Engineer: The site centres on a phenylalanine, set in a target strand that runs alongside a helix. The target is a DUF2007 domain-containing protein from Youngiibacter, or possibly one domain of it.

Its sequence is: MIMFWNKREVFVGASMNDFNRVMNDLAADGIYHTYKVVSNMEGRGRTGTFGVDPDLLRTYYVYVNRKDLEKALHLIGR

The starting binder is this nanobody: EVQLVESGGGVVQPGGSLRLSCVASRIISDGYLRAWYRQTPGNQRDWLATIRSDGDTDYADSVKGRFTVSRDNAKNTVYLQMNSLRPEDTALYYCRDFFYSYWGQGTLVTVSS

Predicted complex (target, then binder):
């Protein structure tokens, strides 16, 4: 169960491949999680420096219950 | 492309302190999520501490109260202040940026009398 008061970020990133890997890893170990995908409302992140980086158009968030935080961070960091 | 460079490792006696630094090169993730891990030979990396974009922090139970993670956005740098060091804290310490999924090369901390 993930509620407002026990919700913790364990992943924030621009890469859909990395997001999918995190989601699969958490599911394989039975760690309940939720996610959010946000379009970059400021326009394009760092697109004004050289070429456009399409990965900066969306930000992926993954959340777990605070009780699972250490286990999740250990799992997705190995 | 982003490089993360850890520094500040060294040899210290038990009970001593060290401050590790993690500098991001040209591309800044705006400090969305950065973490410290450590690794001993033959073992997987252990998570130690995380600092989030809003400055909120979390710590592994093994280091809570002894380690403090902080950030200086003007320098694209995240710090790990390590106090009351013990021999079991001897490890290679890594910084990770989650936004681009980068790891640093590590900085060695040795706690020995």
């Amino acid at each position: 169960m993930i509620m407002f008061w026990n919700k913790r970020e364990v992943f924030v990133g621009a890469s859909m491949n990395d997001f999918n890997r995190v989601m699969n890893d958490l599911a394989a170990d039975g760690i309940y999680h939720t996610y959010k995908v946000v379009s970059n409302m400021e326009g394009r992140g760092r697109t004004g420096t050289f070429g456009v980086d399409p990965d900066l158009l969306r930000t992926y968030y993954v959340y777990v219950n605070r009780k699972d935080l250490e286990k999740a961070l250990h799992l997705i960091g190995r | 492309e982003v490089q993360l460079v850890e520094s500040g490792g060294g040899v210290v006696q038990p009970g001593g302190s060290l401050r590790l630094s993690c500098v991001a090169s040209r591309i800044i993730s705006d400090g969305y999520l950065r973490a410290w891990y450590r690794q001993t030979p033959g073992n997987q990396r252990d998570w130690l501490a995380t600092i989030r974009s809003d400055g909120d922090t979390d710590y592994a139970d093994s280091v809570k109260g002894r380690f403090t993670v902080s950030r200086d956005n003007a320098k694209n740098t995240v710090y790990l202040q390590m106090n009351s060091l013990r021999p079991e804290d001897t490890a290679l310490y890594y910084c990770r940026d989650f936004f681009y999924s980068y790891w640093g090369q590590g900085t060695l901390v040795t706690v020995s009398s």

Analyst: That phenylalanine is the target's F11, and the helix carries L73 and I76. Nanobody positions are numbered sequentially along the chain. None of these binders has been made or assayed, so all structures and binding effects are predictions. Each trial alters the reference, meaning the best design so far.

Engineer: In what direction, if any, would I27F, T50E and Y100F move binding?

Analyst: Sharply downward, in the prediction. In the reference, I27 makes no lasting contact, T50 in CDR2 grazes target L73, and Y100 in CDR3 rests against target L56. The variant has no reliable pose. An acid beside a leucine may be costly, but the changes can't be separated.

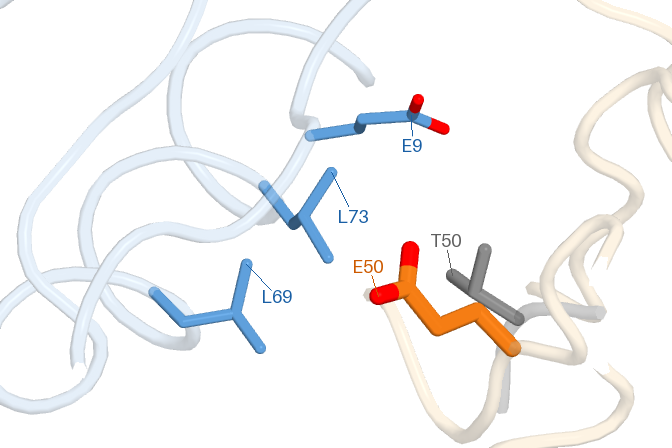
T50E near target E9, L69 and L73, with the old side chain gray, the new one orange and target residues blue. Dashes in these pictures mark polar contacts in a single prediction; the discussion ignores those that don't recur across predictions.

Engineer: Is the variant with D58Q, R96L and F99I predicted to be the better binder?

Analyst: No, far worse. D58 in CDR2 forms a salt bridge with target R8. In CDR3, R96 hydrogen-bonds to the backbone of target I76, and F99 lies along target V12 to A14. The variant's placement is uncertain, though removing two charged contacts and an aromatic ring could explain the drop.

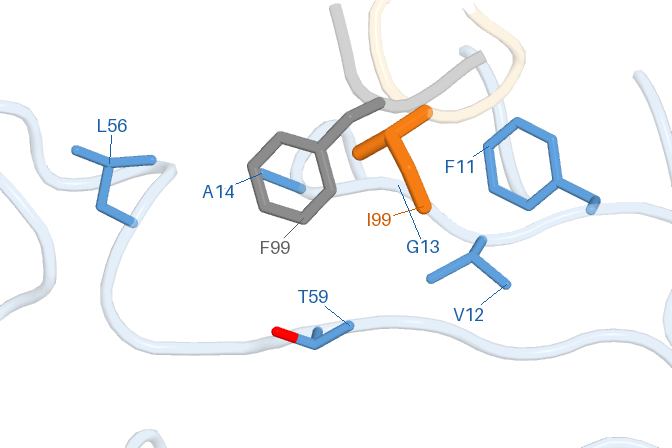
F99I, laid onto the earlier design's pose, near target V12, G13 and A14.

Engineer: Do L33Y, F98H and S101G improve recognition of the target?

Analyst: No, predicted recognition worsens greatly. L33 in CDR1 and F98 in CDR3 both lean on target F11, while S101 hydrogen-bonds to target D18. More polar rings might suit that greasy patch poorly, but there is no trustworthy pose to check.

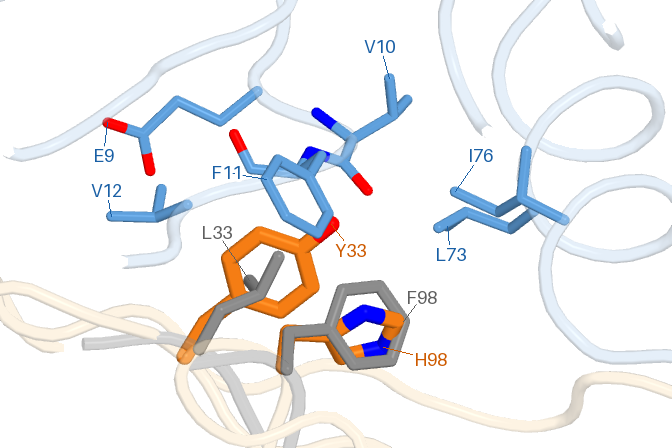
F98H and L33Y, laid onto the earlier design's pose, near target V10, F11 and L73.

Engineer: For L33F, R52Y and Y100F, which way does binding go?

Analyst: Downward: predicted binding deteriorates badly. R52 in CDR2 hydrogen-bonds to the backbone of target E9, although it sits near the like charge of target R8. Rings at both 33 and 52 may crowd the strand. With the variant's position unresolved, that remains a guess.

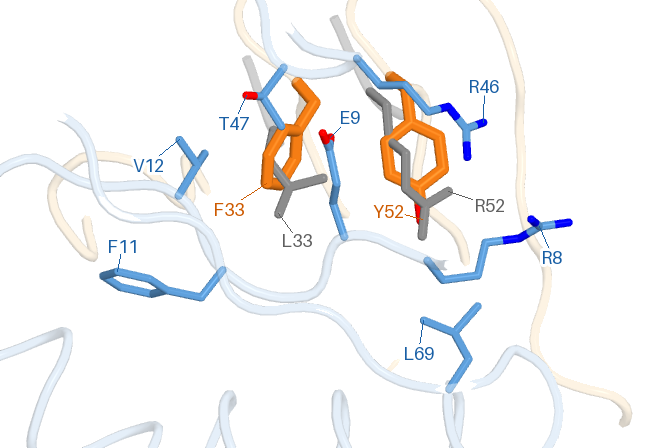
L33F and R52Y near target R8, E9 and F11.

Engineer: Does T50I bind more tightly or more loosely than the reference?

Analyst: More tightly, as modelled. Threonine only brushes target L73, whereas isoleucine sits firmly against it, probably because a larger, fully nonpolar side chain suits the leucine. Binder A60 also meets target E70, while binder D56 loses its salt bridge to target R8. The reference now carries T50I.

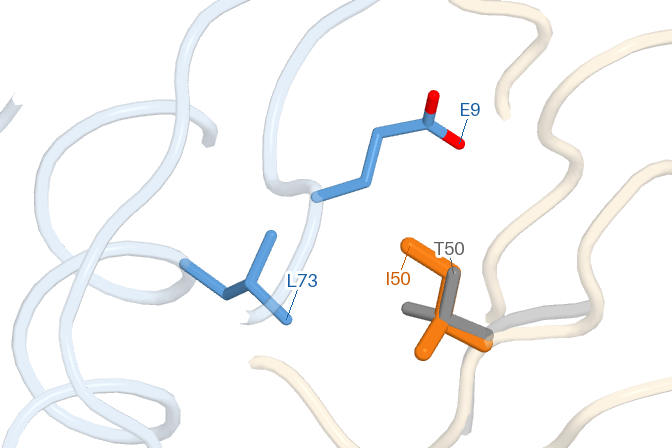
T50I near target E9 and L73.

Engineer: Where would R52Y, D58S and F99L move binding?

Analyst: Far downward, by prediction. Y52 keeps the backbone bond to target E9. S58 gives up the salt bridge to target R8 and most contact with target L69. L99 retains its backbone bonds but covers less of the strand. The lost charge pair is a plausible cause, though it isn't isolated.

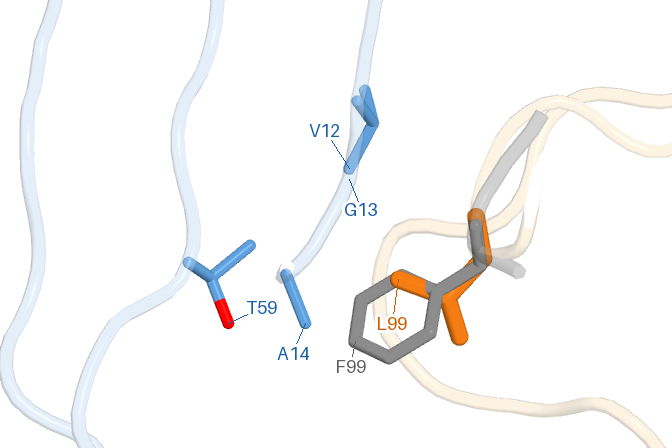
F99L near target V12, G13 and A14.

Engineer: Is the L33Y, R52K and F99M variant predicted to bind better?

Analyst: No, much worse. In the reference these positions line the target strand from E9 to A14, and the variant finds no dependable placement. Every variant so far with a ring at 33 has fared badly, which may reflect limited room, although each carries other changes.

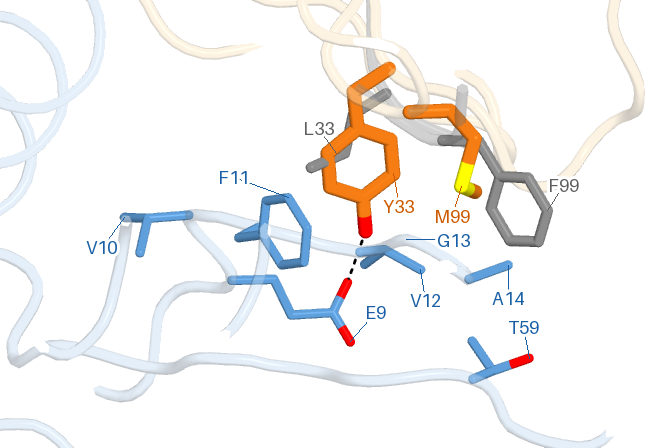
F99M and L33Y near target F11, V12, G13 and A14.

Engineer: Does S53T improve recognition?

Analyst: No, predicted recognition is about the same. Neither serine nor threonine at this CDR2 position keeps a steady hold on the target, so the extra methyl group seems to have little to act on. S53 stays.

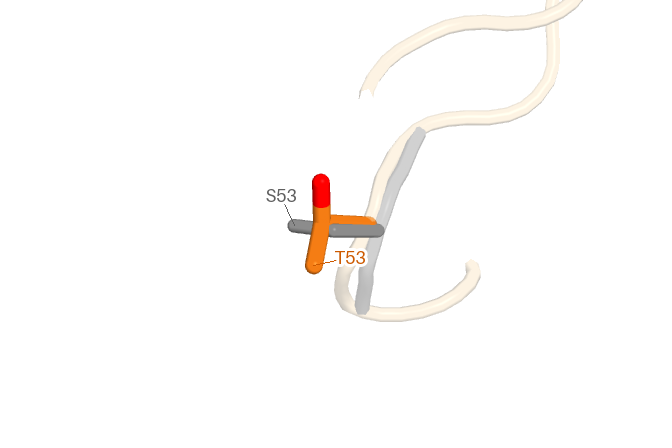
S53T, with no target residue close enough to be drawn.

Engineer: Give the direction for R52E, R96Y and F98A.

Analyst: Steeply downward in the model. E52 keeps the backbone bond to target E9 but puts one acid close to another. Y96 loses the bond to target I76 and only skims target F11. A98 touches F11 but lacks the ring's reach toward the helix. The whole pose shifts, which makes blame hard to assign.

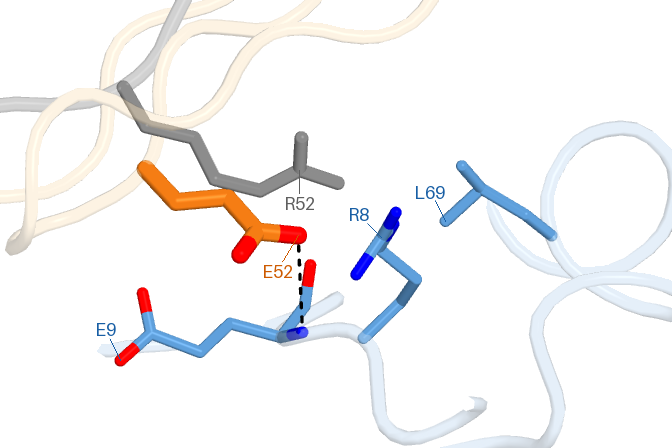
R52E near target R8, E9 and L69.

Engineer: With I50V, R52M and D58S, is binding tighter or looser?

Analyst: Much looser, the prediction says. V50 still contacts target L73. M52 lies against target R8 and L69 but drops the hydrogen bond to target E9, and S58 again forfeits the salt bridge. Nonpolar contact apparently doesn't make up for those polar links.

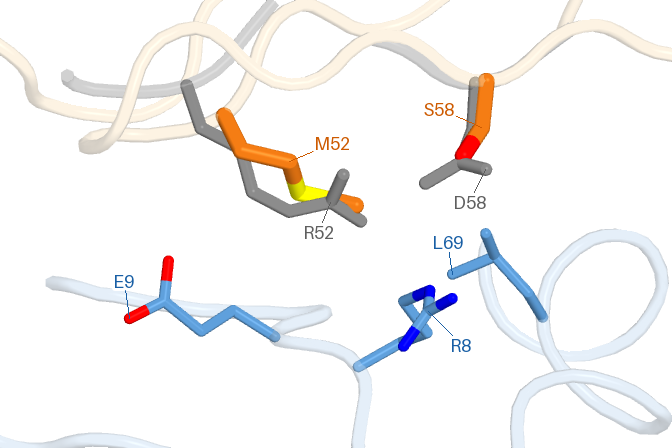
R52M and D58S near target R8, E9 and L69.

Engineer: In what direction would F98L alone move binding?

Analyst: Downward, as computed. F98 lightly touches both the target strand and the helix residues L73 and I76. Leucine reaches only the strand, and binder Y37 also loses side-chain contact with L73. The ring seems valuable because it spans the two surfaces.

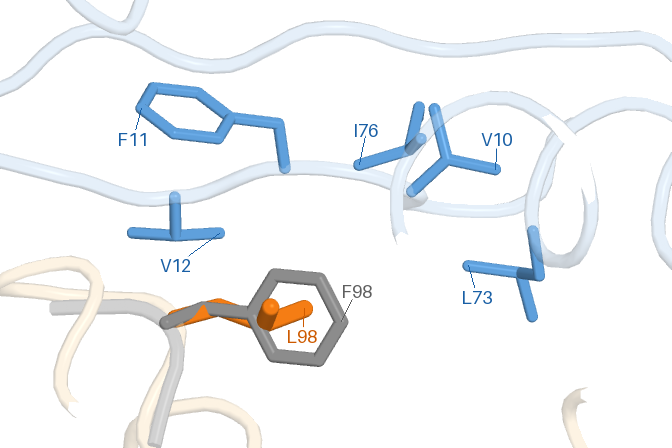
F98L near target F11, L73 and I76.

Engineer: Is the I50T, R52Y and S101D variant predicted to be better?

Analyst: No, far worse. It undoes the isoleucine that helps at target L73, replaces the arginine bonded to target E9, and puts an acid where serine bonds to target D18. Repulsion there is plausible, but the pose is too uncertain to show it.

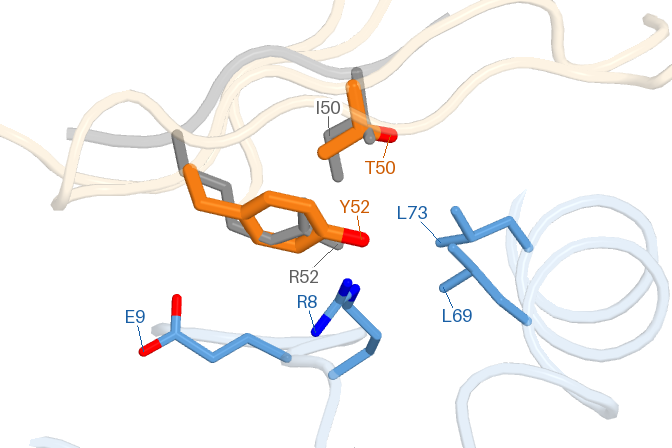
R52Y and I50T near target R8, E9 and L73.

Engineer: Do L33Q, R52Q and F99L improve recognition?

Analyst: Yes, predicted recognition improves. L33 offers only nonpolar contact, whereas Q33 hydrogen-bonds to the backbone of target E9 and V12 while still lying against target F11. An amide suits a strand edge because it can both donate and accept hydrogen bonds. Q52 keeps the bond to E9 without a positive charge near target R8. L99 keeps its backbone bond to target A14 but loses the one to V12. No change can be credited alone, and all three join the reference.

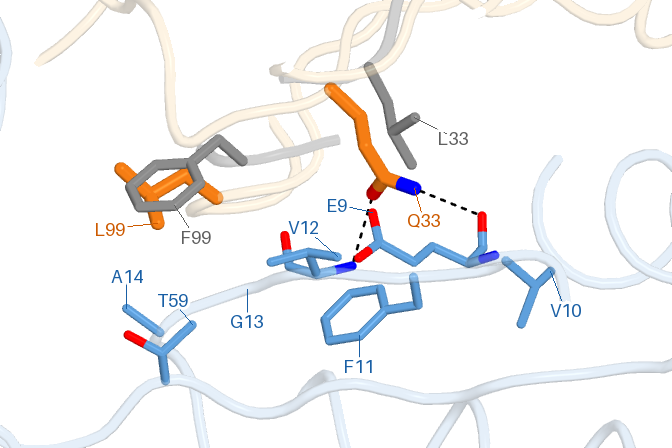
F99L and L33Q near target E9, F11, V12 and A14.

Engineer: For R96V, which way does binding go?

Analyst: Predicted binding deteriorates sharply. Arginine reaches the backbone of target I76 at the end of the helix, where free carbonyls tend to welcome a positive donor. Valine makes no lasting contact, and binder F98 comes away from target L73. As a lone change, this points to R96 as an anchor.

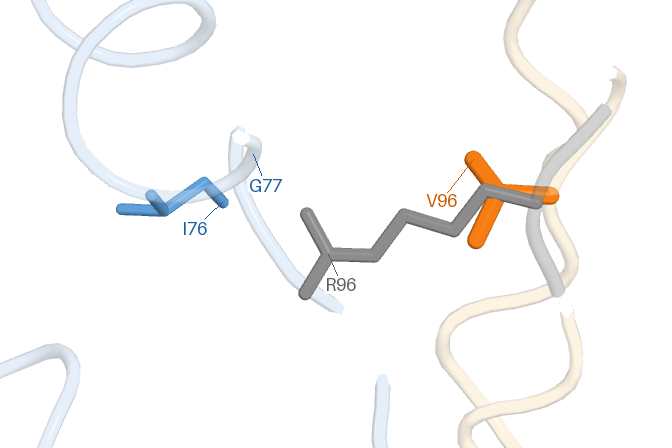
R96V near target I76 and G77.

Engineer: Do S29I, Y32T and S101I make binding tighter or looser?

Analyst: Far looser, as modelled. In CDR1, S29 brushes target F50, and Y32 brushes target G51, V52 and L56. Their replacements lose those touches. I101 trades the hydrogen bond to target D18 for contact with D18 and F11, while binder F98 loses F11. The isoleucine may be getting in the ring's way.

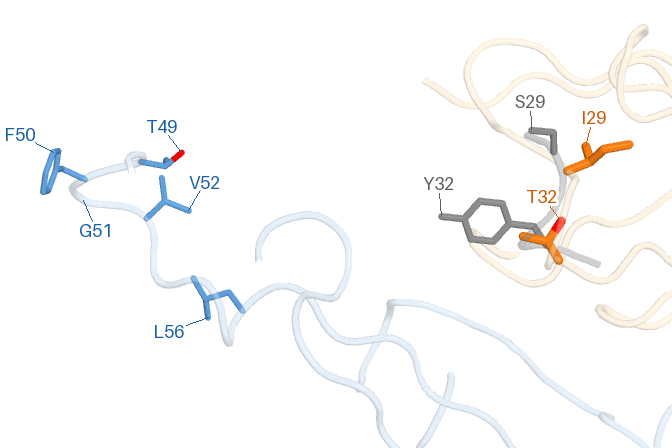
Y32T and S29I near target F50, G51, V52 and L56.

Engineer: Where would Y59H, L99F and S101G move binding?

Analyst: Upward, in the prediction. Y59 in CDR2 grazes target E70, while H59 has no steady contact. F99 touches target G13 and A14 much as leucine does, and G101 gives up the hydrogen bond to target D18. These contacts don't explain the gain, though they show that bond is dispensable in this combination. All three changes carry forward.

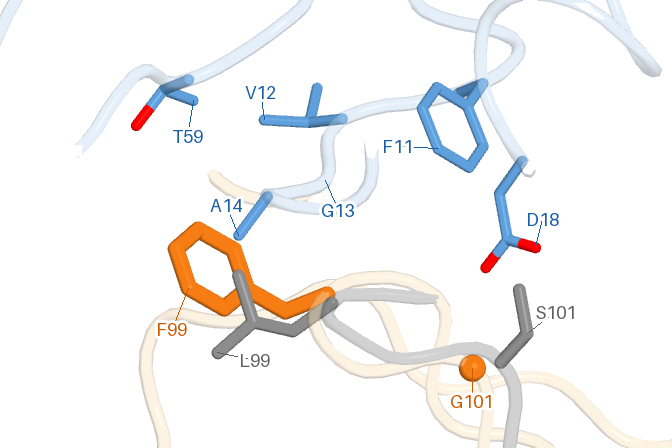
L99F and S101G near target G13, A14 and D18.

Engineer: Is the Q33L, I50T and Q52R variant predicted to be the better binder?

Analyst: No, far worse. These are returns to the starting residues. L33 can't make the amide's bonds to the target strand, T50 loosens from target L73, and R52 brings positive charge back near target R8. Binder D56 regains its salt bridge with R8, evidently without compensating.

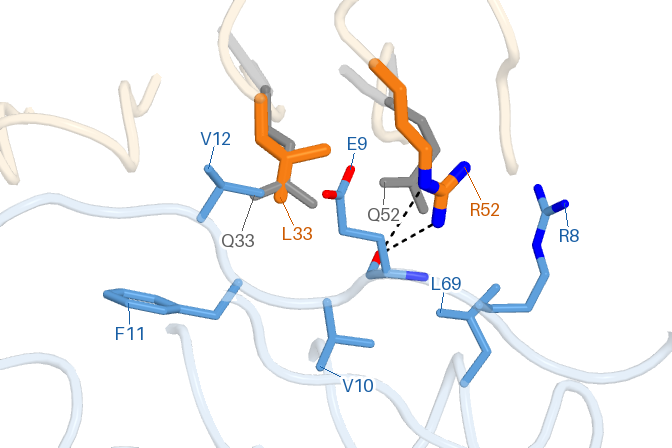
Q33L and Q52R near target R8, E9, F11 and V12.

Engineer: Do Q33M, Q52P and T57N improve recognition?

Analyst: No, predicted recognition worsens. M33 covers target E9 to V12 without glutamine's hydrogen bonds, P52 loses its bond to E9, and N57 in CDR2 loses a faint touch on target R8. The binder's S53 and D54 gain backbone bonds to E9, which may soften the loss.

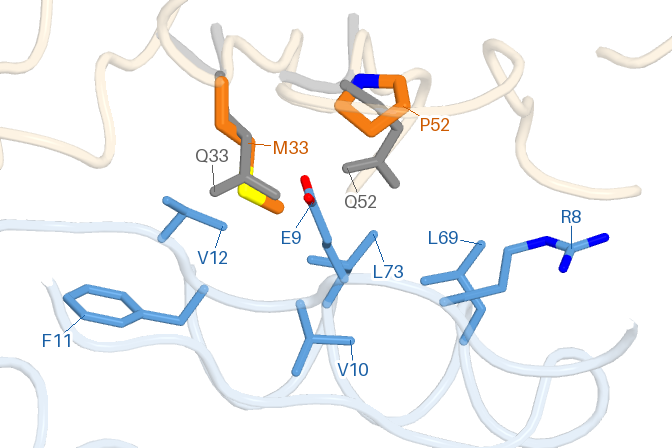
Q33M and Q52P near target E9, V10, F11 and V12.

Engineer: Which design comes out best overall?

Analyst: The one carrying L33Q, T50I, R52Q, Y59H and S101G, with F99 back as it began. It is predicted to bind far better than the start, with a confidently modelled interface.

Its sequence is: EVQLVESGGGVVQPGGSLRLSCVASRIISDGYQRAWYRQTPGNQRDWLAIIQSDGDTDHADSVKGRFTVSRDNAKNTVYLQMNSLRPEDTALYYCRDFFYGYWGQGTLVTVSS

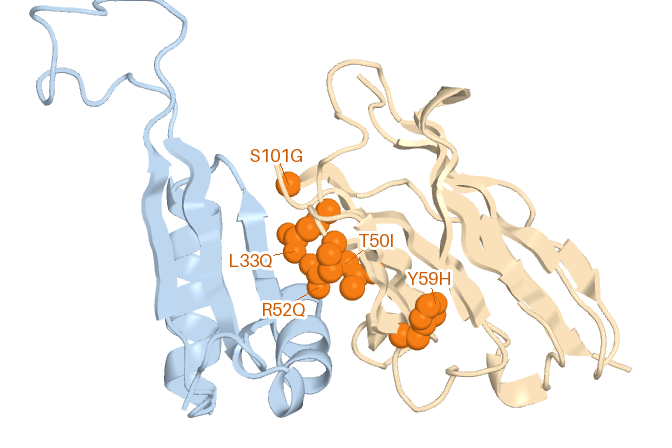
The whole final complex, with the target pale blue, the binder pale orange and side chains that differ from the start as orange spheres.

Engineer: So what does this target want from a binder?

Analyst: The predictions favor a binder that holds both strand and helix. Single changes give the clearest evidence: nonpolar I50 against target L73, aromatic F98 between target F11 and L73, and the long, positive R96 reaching the backbone of target I76. Framework residues Y37, W47 and W103 add contact along the helix.

Combined changes suggest neutral amides at 33 and 52 to bond with the strand's backbone, and an acid at 58 to pair with target R8. Position 99 makes a backbone bond to target A14 with either phenylalanine or leucine.

The predictions argue against swapping R96 for valine, shrinking F98, or returning to threonine at 50. More tentatively, they disfavor rings at 33 and 52, charge at 52, and giving up the salt bridge at 58.